User: What is the target, and where does the binder sit on it?

Reply: The target is MoaD from Arachidicoccus, the small sulfur-carrying subunit of molybdopterin synthase. The site is a largely hydrophobic patch of strands and adjoining loops, including the C-terminal tail.

User: The binder is a nanobody, and both chains are numbered sequentially, with no antibody scheme.

Target: MNAEAEVLFFGNLTEVTGESSIRLWDVEDTDSVEQIVLNRYPELRKQMYLIALDRQLIHTNRLLKNNHTIAFMPPFSGG

Starting design: EVQLVESGGGLVQAGGSLRLSCVASGITLEDRITAWYRQPPGNERDWVATIFDDWTFYADSVKGRFTVSRDNAKNTLYLQMNSLEPEDTATYYCWDYQDDIWGQGTLVTVSS

Predicted structure:
């Protein structure tokens, strides 16, 4: 039972990762996606960011059931 | 050069509505991350809402009451504020993430 996620990077995060989007397969929750992303792009660990799942900000782990869009974004509360 | 100019603030009774505008010049708001912040009297600036592309995000305190939108033809960012409460009293600012540009602010006062 494997979900796919399109992962998007916005603002300065596109420069940190070098990509505007990537696709991940075989992911089960948003924490797993975050860990895969941080392992692939270690410099992102030095950045402040927010995560959105299907256009909704999340603050806790969410299960992924189907294809999803997960966005990494700069923080909205100022720097 | 680049300017963001807010307008639409004023005095309103609790339960009322206002629509704020932020007109941009020197940049095109389409495809930018833009946001509304507010600074209550004597307090720090707080995030209110963000729009980029057709994605919108809201602070918990305003969800269901405020709507952020953008009119690309007018190069204008909007904040529709409904069901206003005295706690919404603040100077409201628009902000462009990419160039880190702030407007001058527009004061909203909500009376009880």
């Amino acid at each position: 039972m494997n979900a796919e996620a399109e992962v998007l990077f916005f603002g300065n995060l596109t420069e940190v990762t070098g990509e505007s989007s990537i696709r991940l397969w075989d992911v089960e929750d948003t924490d797993s996606v975050e860990q895969i992303v941080l392992n692939r792009y270690p410099e992102l660990r030095k950045q402040m960011y927010l995560i959105a799942l299907d256009r909704q900000l999340i603050h806790t782990n969410r299960l992924l059931k189907n294809n999803h869009t997960i966005a990494f974004m700069p923080p909205f509360s100022g720097g | 050069e680049v300017q963001l100019v807010e307008s639409g603030g004023g005095l309103v009774q609790a339960g009322g509505s206002l629509r704020l505008s932020c007109v941009a010049s020197g940049i095109t708001l389409e495809d930018r991350i833009t946001a509304w912040y507010r600074q209550p009297p004597g307090n720090e600036r707080d995030w209110v809402a963000t729009i980029f592309d057709d994605w919108t995000f809201y602070a918990d305190s305003v969800k269901g009451r405020f709507t952020v939108s953008r009119d690309n033809a007018k190069n204008t960012l909007y904040l529709q504020m409904n069901s206003l409460e005295p706690e919404d009293t603040a100077t409201y600012y628009c902000w462009d993430y990419q160039d880190d540009i702030w407007g001058q602010g527009t004061l909203v006062t909500v009376s009880s």

How do they meet?

Reply: The structures here are models, and every effect on binding is a computed judgment of the modelled interface, not a measurement. In the binder's CDR2, F52, W55 and F57 cover the target's strands, and D54 forms a salt bridge with target R55. Binder Y37, W47 and T50 gather around target F76, while I33 in CDR1 and Y97 in CDR3 rest against target P74.

User: The first step swaps T to K at position 50 of the binder. What happens?

Reply: The predicted effect is negative, so the start remains the working design. T50 lies against target F76, whereas the lysine variant has no reliable placement. A long, charged side chain probably fits poorly beside that ring.

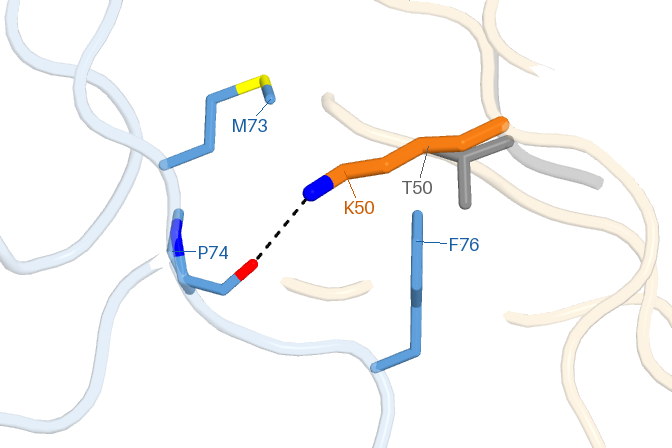
T to K at position 50, with the old side chain gray, the new one orange, and target M73, P74 and F76 blue. The close-ups each come from a single predicted structure, whose polar contacts are dashed; the text follows the consensus of the predictions, so the two can differ.

User: What about Y to V at position 97?

Reply: This swap has a positive predicted effect and enters the working design. Tyrosine touches target G11, N12 and P74 and hydrogen-bonds to N12. Valine keeps only P74, but binder Q98 now reaches target G11. The smaller residue may let CDR3 settle better despite the lost hydrogen bonds.

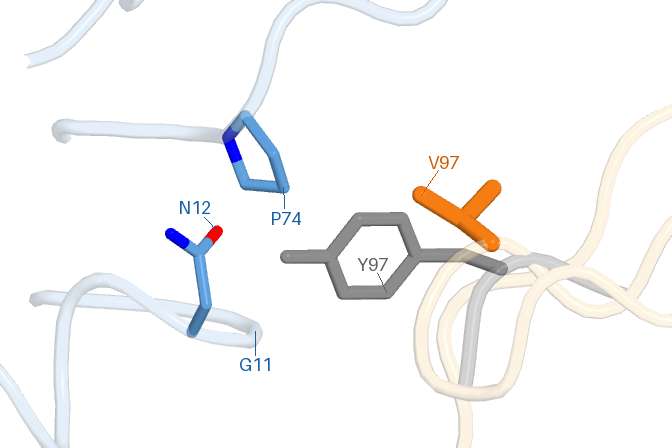
Y to V at position 97, beside target G11, N12 and P74.

User: And Q to E at position 98?

Reply: The predicted effect is neutral, and the working design keeps Q98. Glutamine rests on target G11, while the similarly sized but charged glutamate only grazes it, so that contact seems to matter little here.

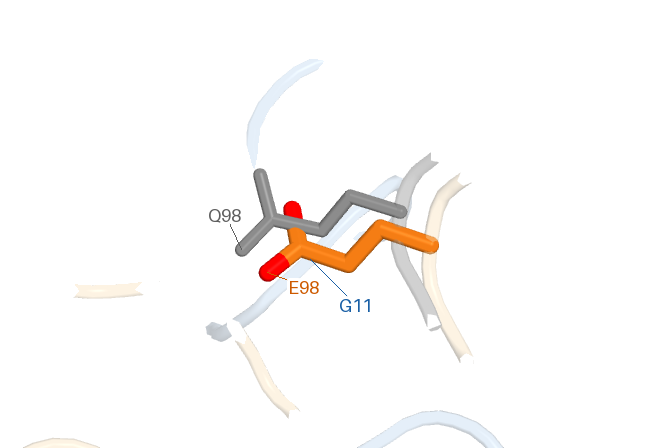
Q to E at position 98, near target G11.

User: What if T to D at position 56, W to G at position 95 and Q to E at position 98 come together?

Reply: The predicted effect is strongly positive, and all three join the working design. Position 56 skims target R55 either way, and G95 gives up tryptophan's contact with target F76. E98 now lies against target P74 as well as G11 and hydrogen-bonds to the N12 backbone. Binder F52 gains target F76, and binder W55 gains target F10. Removing the bulky tryptophan may let the interface reseat, but the credit belongs to the combination.

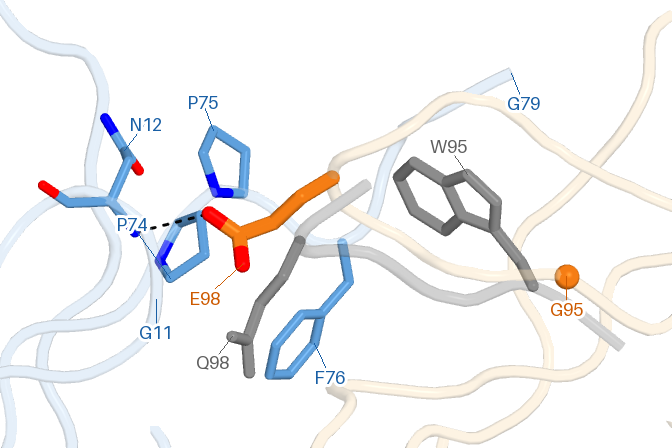
Q to E at position 98 and W to G at position 95, with target G11, N12, P74 and F76.

User: How about E to F at position 98 with D to T at position 100?

Reply: The pair is strongly negative in the prediction and is dropped. F98 meets target N12 and P74 but lacks glutamate's G11 contact and backbone hydrogen bond. Position 100 only brushes target G79 with either residue. The lost bond is a plausible cause, though the swaps are not separated.

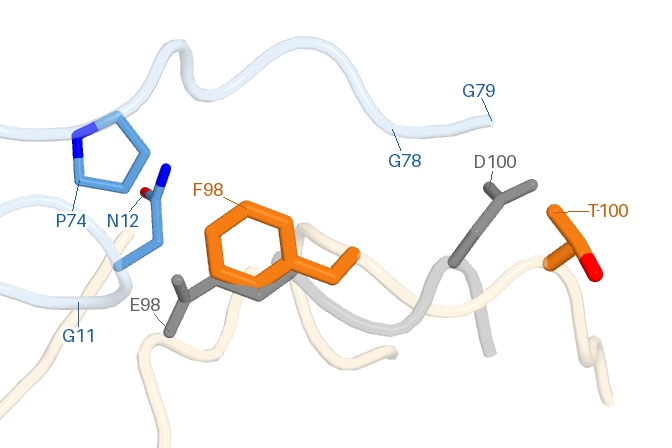
E to F at position 98 and D to T at position 100, with target G11, N12, P74 and G79.

User: What does V to T at position 97 do?

Reply: It has a large negative predicted effect, so valine stays. V97 lightly touches target P75, F76 and G78. Threonine brushes just the first two, and binder W55 loses target F10. A hydroxyl may be unwelcome in this nonpolar spot, but the small contact changes hardly explain so large a drop.

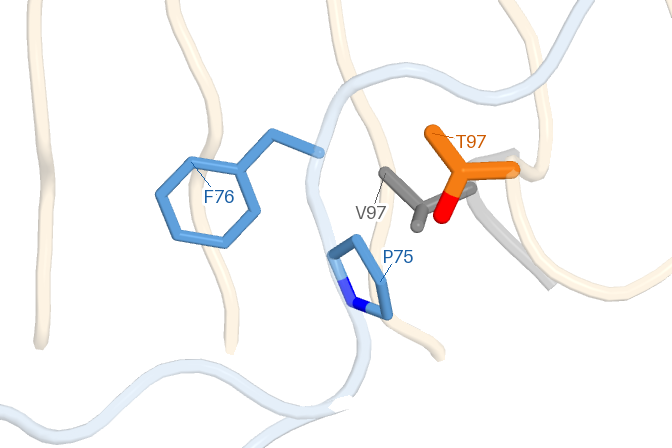
V to T at position 97, beside target P75 and F76.

User: Next, W to Q at position 55 with F to Y at position 57?

Reply: The predicted effect is strongly negative, and neither is kept. In the working design, W55 covers target F10, R55, T69 and A71, while F57 nestles among target A52, R55, Q56, L57, M73 and F76. The variant cannot be placed with confidence, perhaps because both swaps add polarity to a hydrophobic interface.

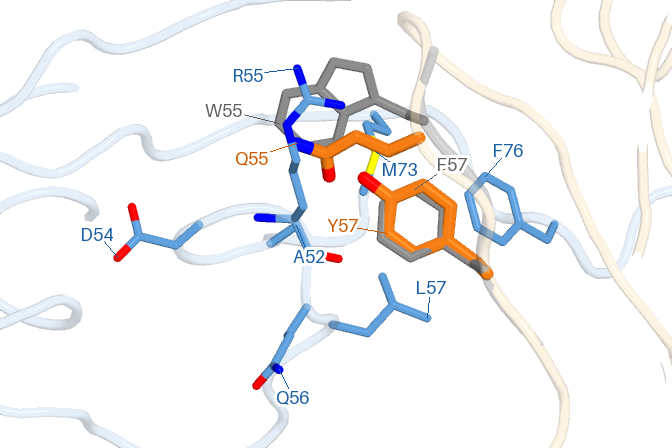
W to Q at position 55 and F to Y at position 57, laid onto the earlier pose near target A52, R55, L57 and M73.

User: And T to I at position 50?

Reply: Strongly negative, by prediction, so T50 remains. Isoleucine still touches target F76, but binder F52 and F57 lose that ring and binder E98 loses target P74. Taken with the lysine result, this suggests little room for anything larger than threonine.

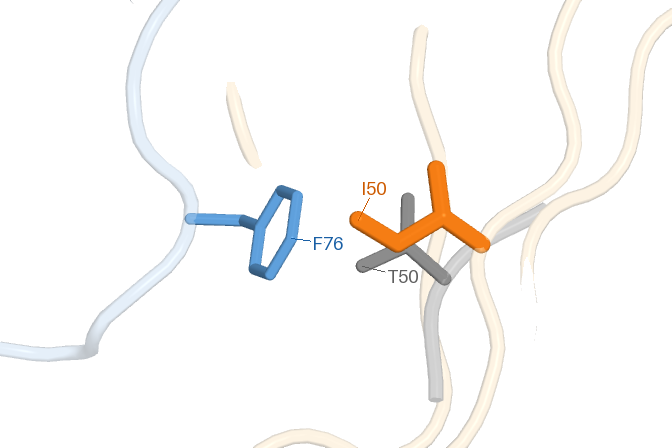
T to I at position 50, against target F76.

User: What follows from I to T at position 33, W to S at position 55 and F to Y at position 57?

Reply: A large negative effect is predicted, leaving the working design unchanged. I33 normally rests on target P74, and the two aromatics cover the strands. With all three more polar, no dependable pose emerges, and the blame cannot be divided.

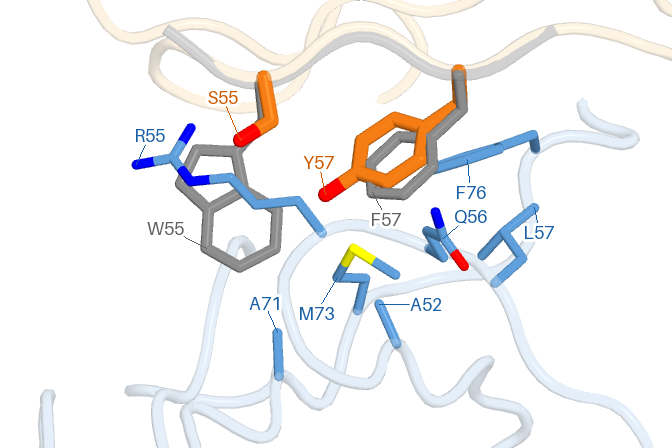
W to S at position 55 and F to Y at position 57, laid onto the earlier pose near target R55, A71 and M73.

User: What about F to Y at position 57 alone?

Reply: Its predicted effect is strongly negative, so F57 stays. One added hydroxyl leaves the complex without a convincing arrangement, probably because the pocket around target A52, L57 and M73 cannot accommodate it. This swap could account for both earlier steps containing it, so they say little about positions 33 and 55.

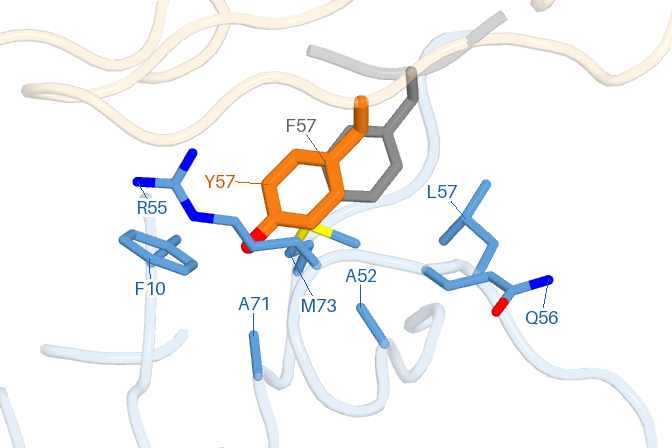
F to Y at position 57, among target A52, R55, L57 and M73.

User: And F to H at position 57?

Reply: The prediction is again strongly negative, and the swap is discarded. Phenylalanine's broad packing gives way to an uncertain pose. Histidine is aromatic but smaller and more polar, which suggests that a ring alone is not enough.

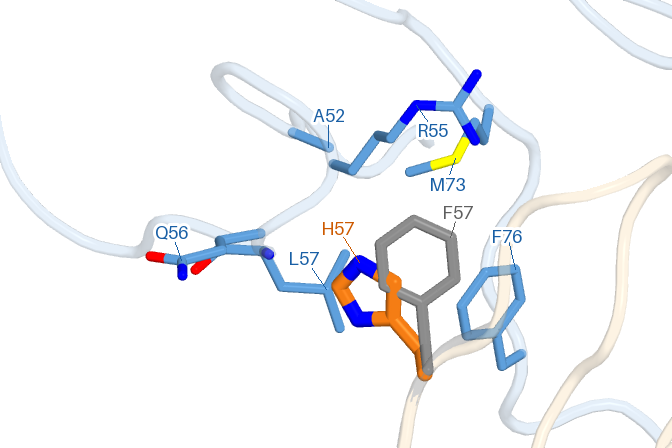
F to H at position 57, laid onto the earlier pose among target A52, L57, M73 and F76.

User: How does F to R at position 52 fare with D to T at position 54?

Reply: Their predicted effect is strongly negative, and both are set aside. F52 contacts target F10, M73 and F76, while D54 holds target R55 through a salt bridge and a backbone hydrogen bond. The variant has no trustworthy pose. Putting charge on the hydrophobic patch, removing the salt bridge, or both could be responsible.

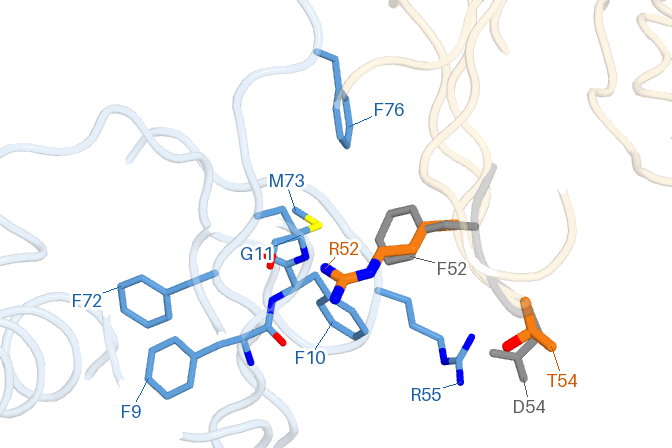
F to R at position 52 and D to T at position 54, laid onto the earlier pose near target F10, R55, M73 and F76.

User: What about D to T at position 56 with V to Y at position 97?

Reply: Restoring these starting residues has a large negative predicted effect, so D56 and V97 stay. D56 only grazes target R55, and V97 the target's tail, yet the variant finds no clear placement. Crowding by tyrosine would fit the earlier gain from valine, though position 56 may contribute.

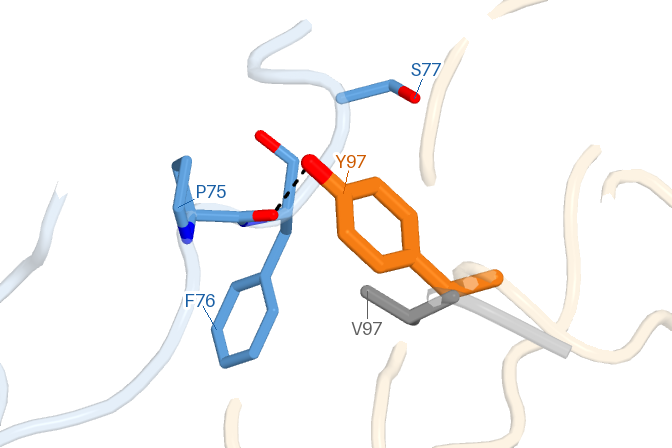
V to Y at position 97, beside target P75, F76 and S77.

User: And F to L at position 57 with E to V at position 98?

Reply: This step is predicted to be strongly negative and is not kept. Leucine retains most of the pocket but misses target A52. V98 merely brushes target G11, losing P74 and the N12 hydrogen bond. Binder F52 and W55 lose target F76 and F10, respectively. Binder Y37 gains a hydrogen bond to the target's S77 backbone and binder W47 reaches target L57, apparently without compensating.

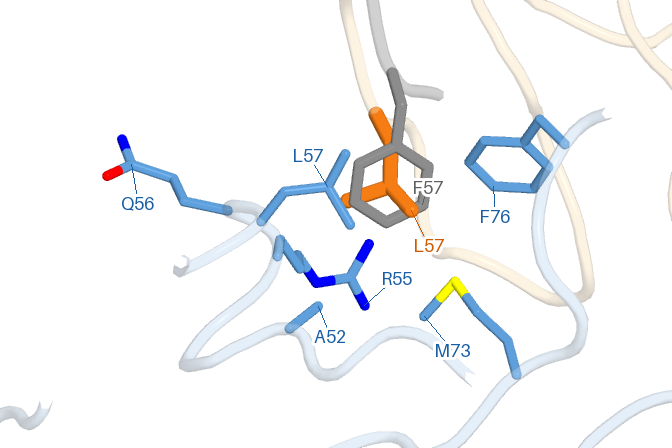
F to L at position 57, among target A52, L57, M73 and F76.

User: What comes of W to Y at position 55 with E to Q at position 98?

Reply: The computed effect is strongly negative, so the working design holds. W55 spans the target's strands and E98 bonds to the target's N12 backbone, but the variant cannot be positioned reliably. Both swaps look conservative, and it is unclear whether the smaller ring or the lost charge matters more.

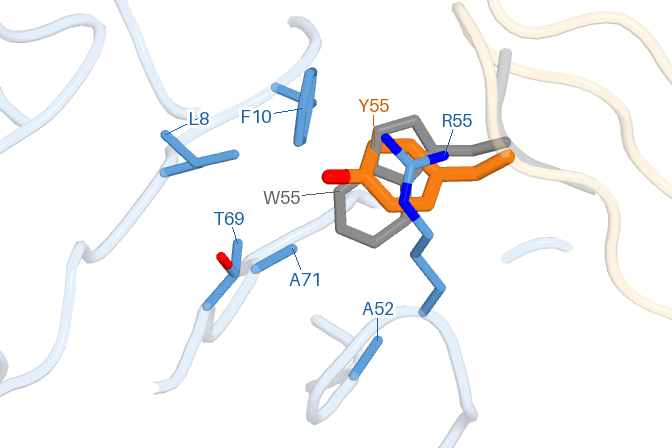
W to Y at position 55, laid onto the earlier pose near target F10, R55, T69 and A71.

User: Now D to I at position 53, F to I at position 57 and D to Q at position 100?

Reply: Together they have a large negative predicted effect, and none is carried forward. D53 and D100 make only glancing contact with target F10 and G79, respectively, whereas F57 fills its pocket. Losing that ring may explain the lack of a credible pose, but this step does not isolate it.

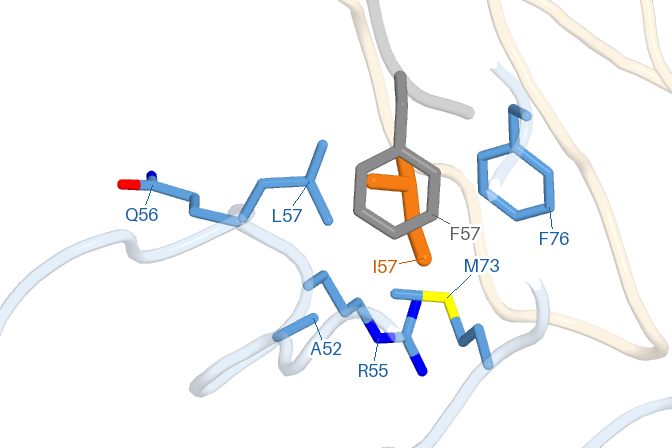
F to I at position 57, among target A52, L57, M73 and F76.

User: What about F to V at position 52 with D to S at position 53?

Reply: The predicted effect is positive, and both enter the working design. V52 keeps target F10 while giving up M73 and F76, and S53 settles against F10, which aspartate only grazes. Binder W55 gains target A52, and binder E98 adds packing against target N12. Less bulk and charge may together let CDR2 sit closer.

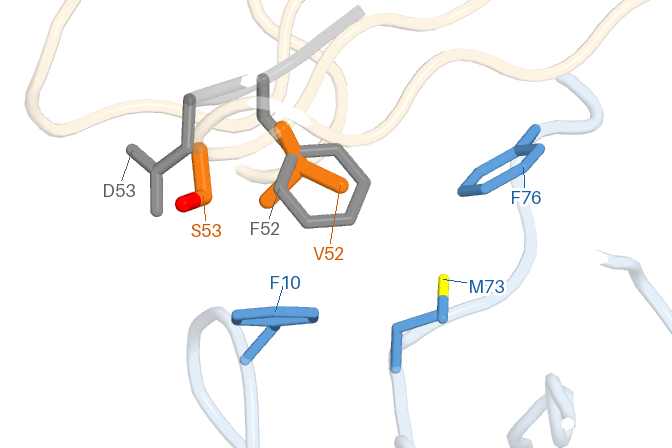
F to V at position 52 and D to S at position 53, with target F10, M73 and F76.

User: And I to S at position 33 with S to D at position 53?

Reply: A strongly negative effect is predicted, so I33 and S53 remain. I33 bridges target F10 and P74, while serine there makes no lasting contact. D53 still touches target F10, but binder F57 loses target Q56 and binder E98 loses its packing on target N12. Lost hydrophobic contact and restored charge could both contribute.

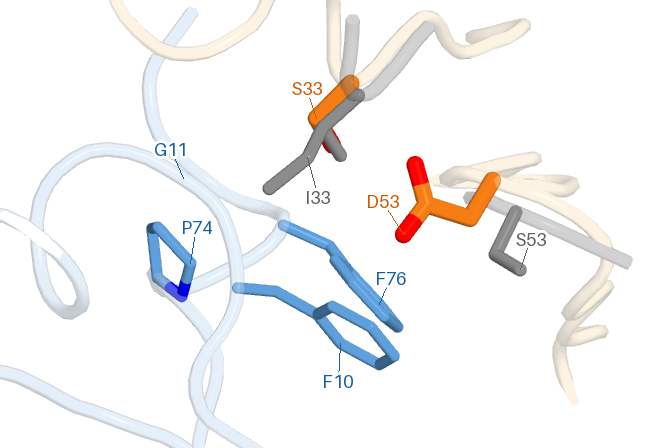
I to S at position 33 and S to D at position 53, with target F10 and P74.

User: How about V to A at position 52 with F to S at position 57?

Reply: The predicted effect is strongly negative, and neither swap is adopted. V52 covers target F10, and F57 contacts target A52, Q56, L57, M73 and F76. Shrinking both leaves no well-defined pose, probably because too much nonpolar surface is gone.

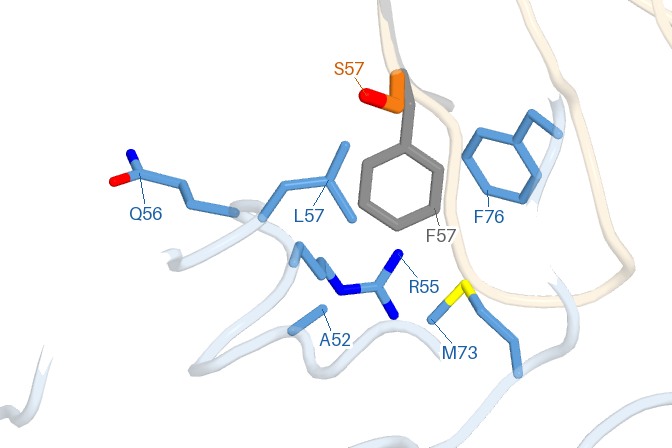
F to S at position 57, laid onto the earlier pose among target A52, L57, M73 and F76.

User: Which design is best overall?

Reply: It is the working design carrying V52, S53, D56, G95, V97 and E98. Its predicted binding is far better than the start's, with moderate confidence in the modelled interface.

Final design: EVQLVESGGGLVQAGGSLRLSCVASGITLEDRITAWYRQPPGNERDWVATIVSDWDFYADSVKGRFTVSRDNAKNTLYLQMNSLEPEDTATYYCGDVEDDIWGQGTLVTVSS

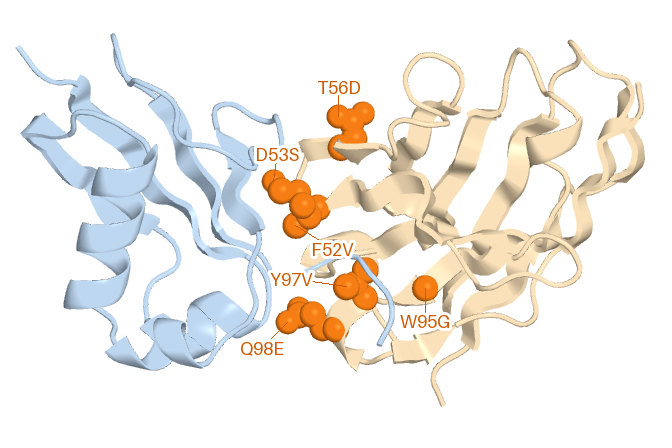
The final complex, with the target pale blue, the binder pale orange and side chains that differ from the start as orange spheres.

User: So what does this target want from a binder?

Reply: The predictions favor a hydrophobic center with polar anchors at its edges. The clearest preference is phenylalanine at binder position 57, against target A52, L57, M73 and F76. Binder W55 supplies a broad ring over the strands, and binder I33 a nonpolar link between target F10 and P74, though neither is swapped alone. Around target F76, the favored binder has a compact T50, packing from W47 and a hydrogen bond from Y37 to the target backbone. At the edges, binder D54 pairs with target R55, and binder E98 bonds to the target's N12 backbone.

The predictions also favor a small nonpolar V97 in the binder, V52 together with S53, and G95 together with D56 and E98. They argue against polar rings at position 57, larger residues at 50, threonine or tyrosine at 97, and combinations that strip away hydrophobic packing or those anchors.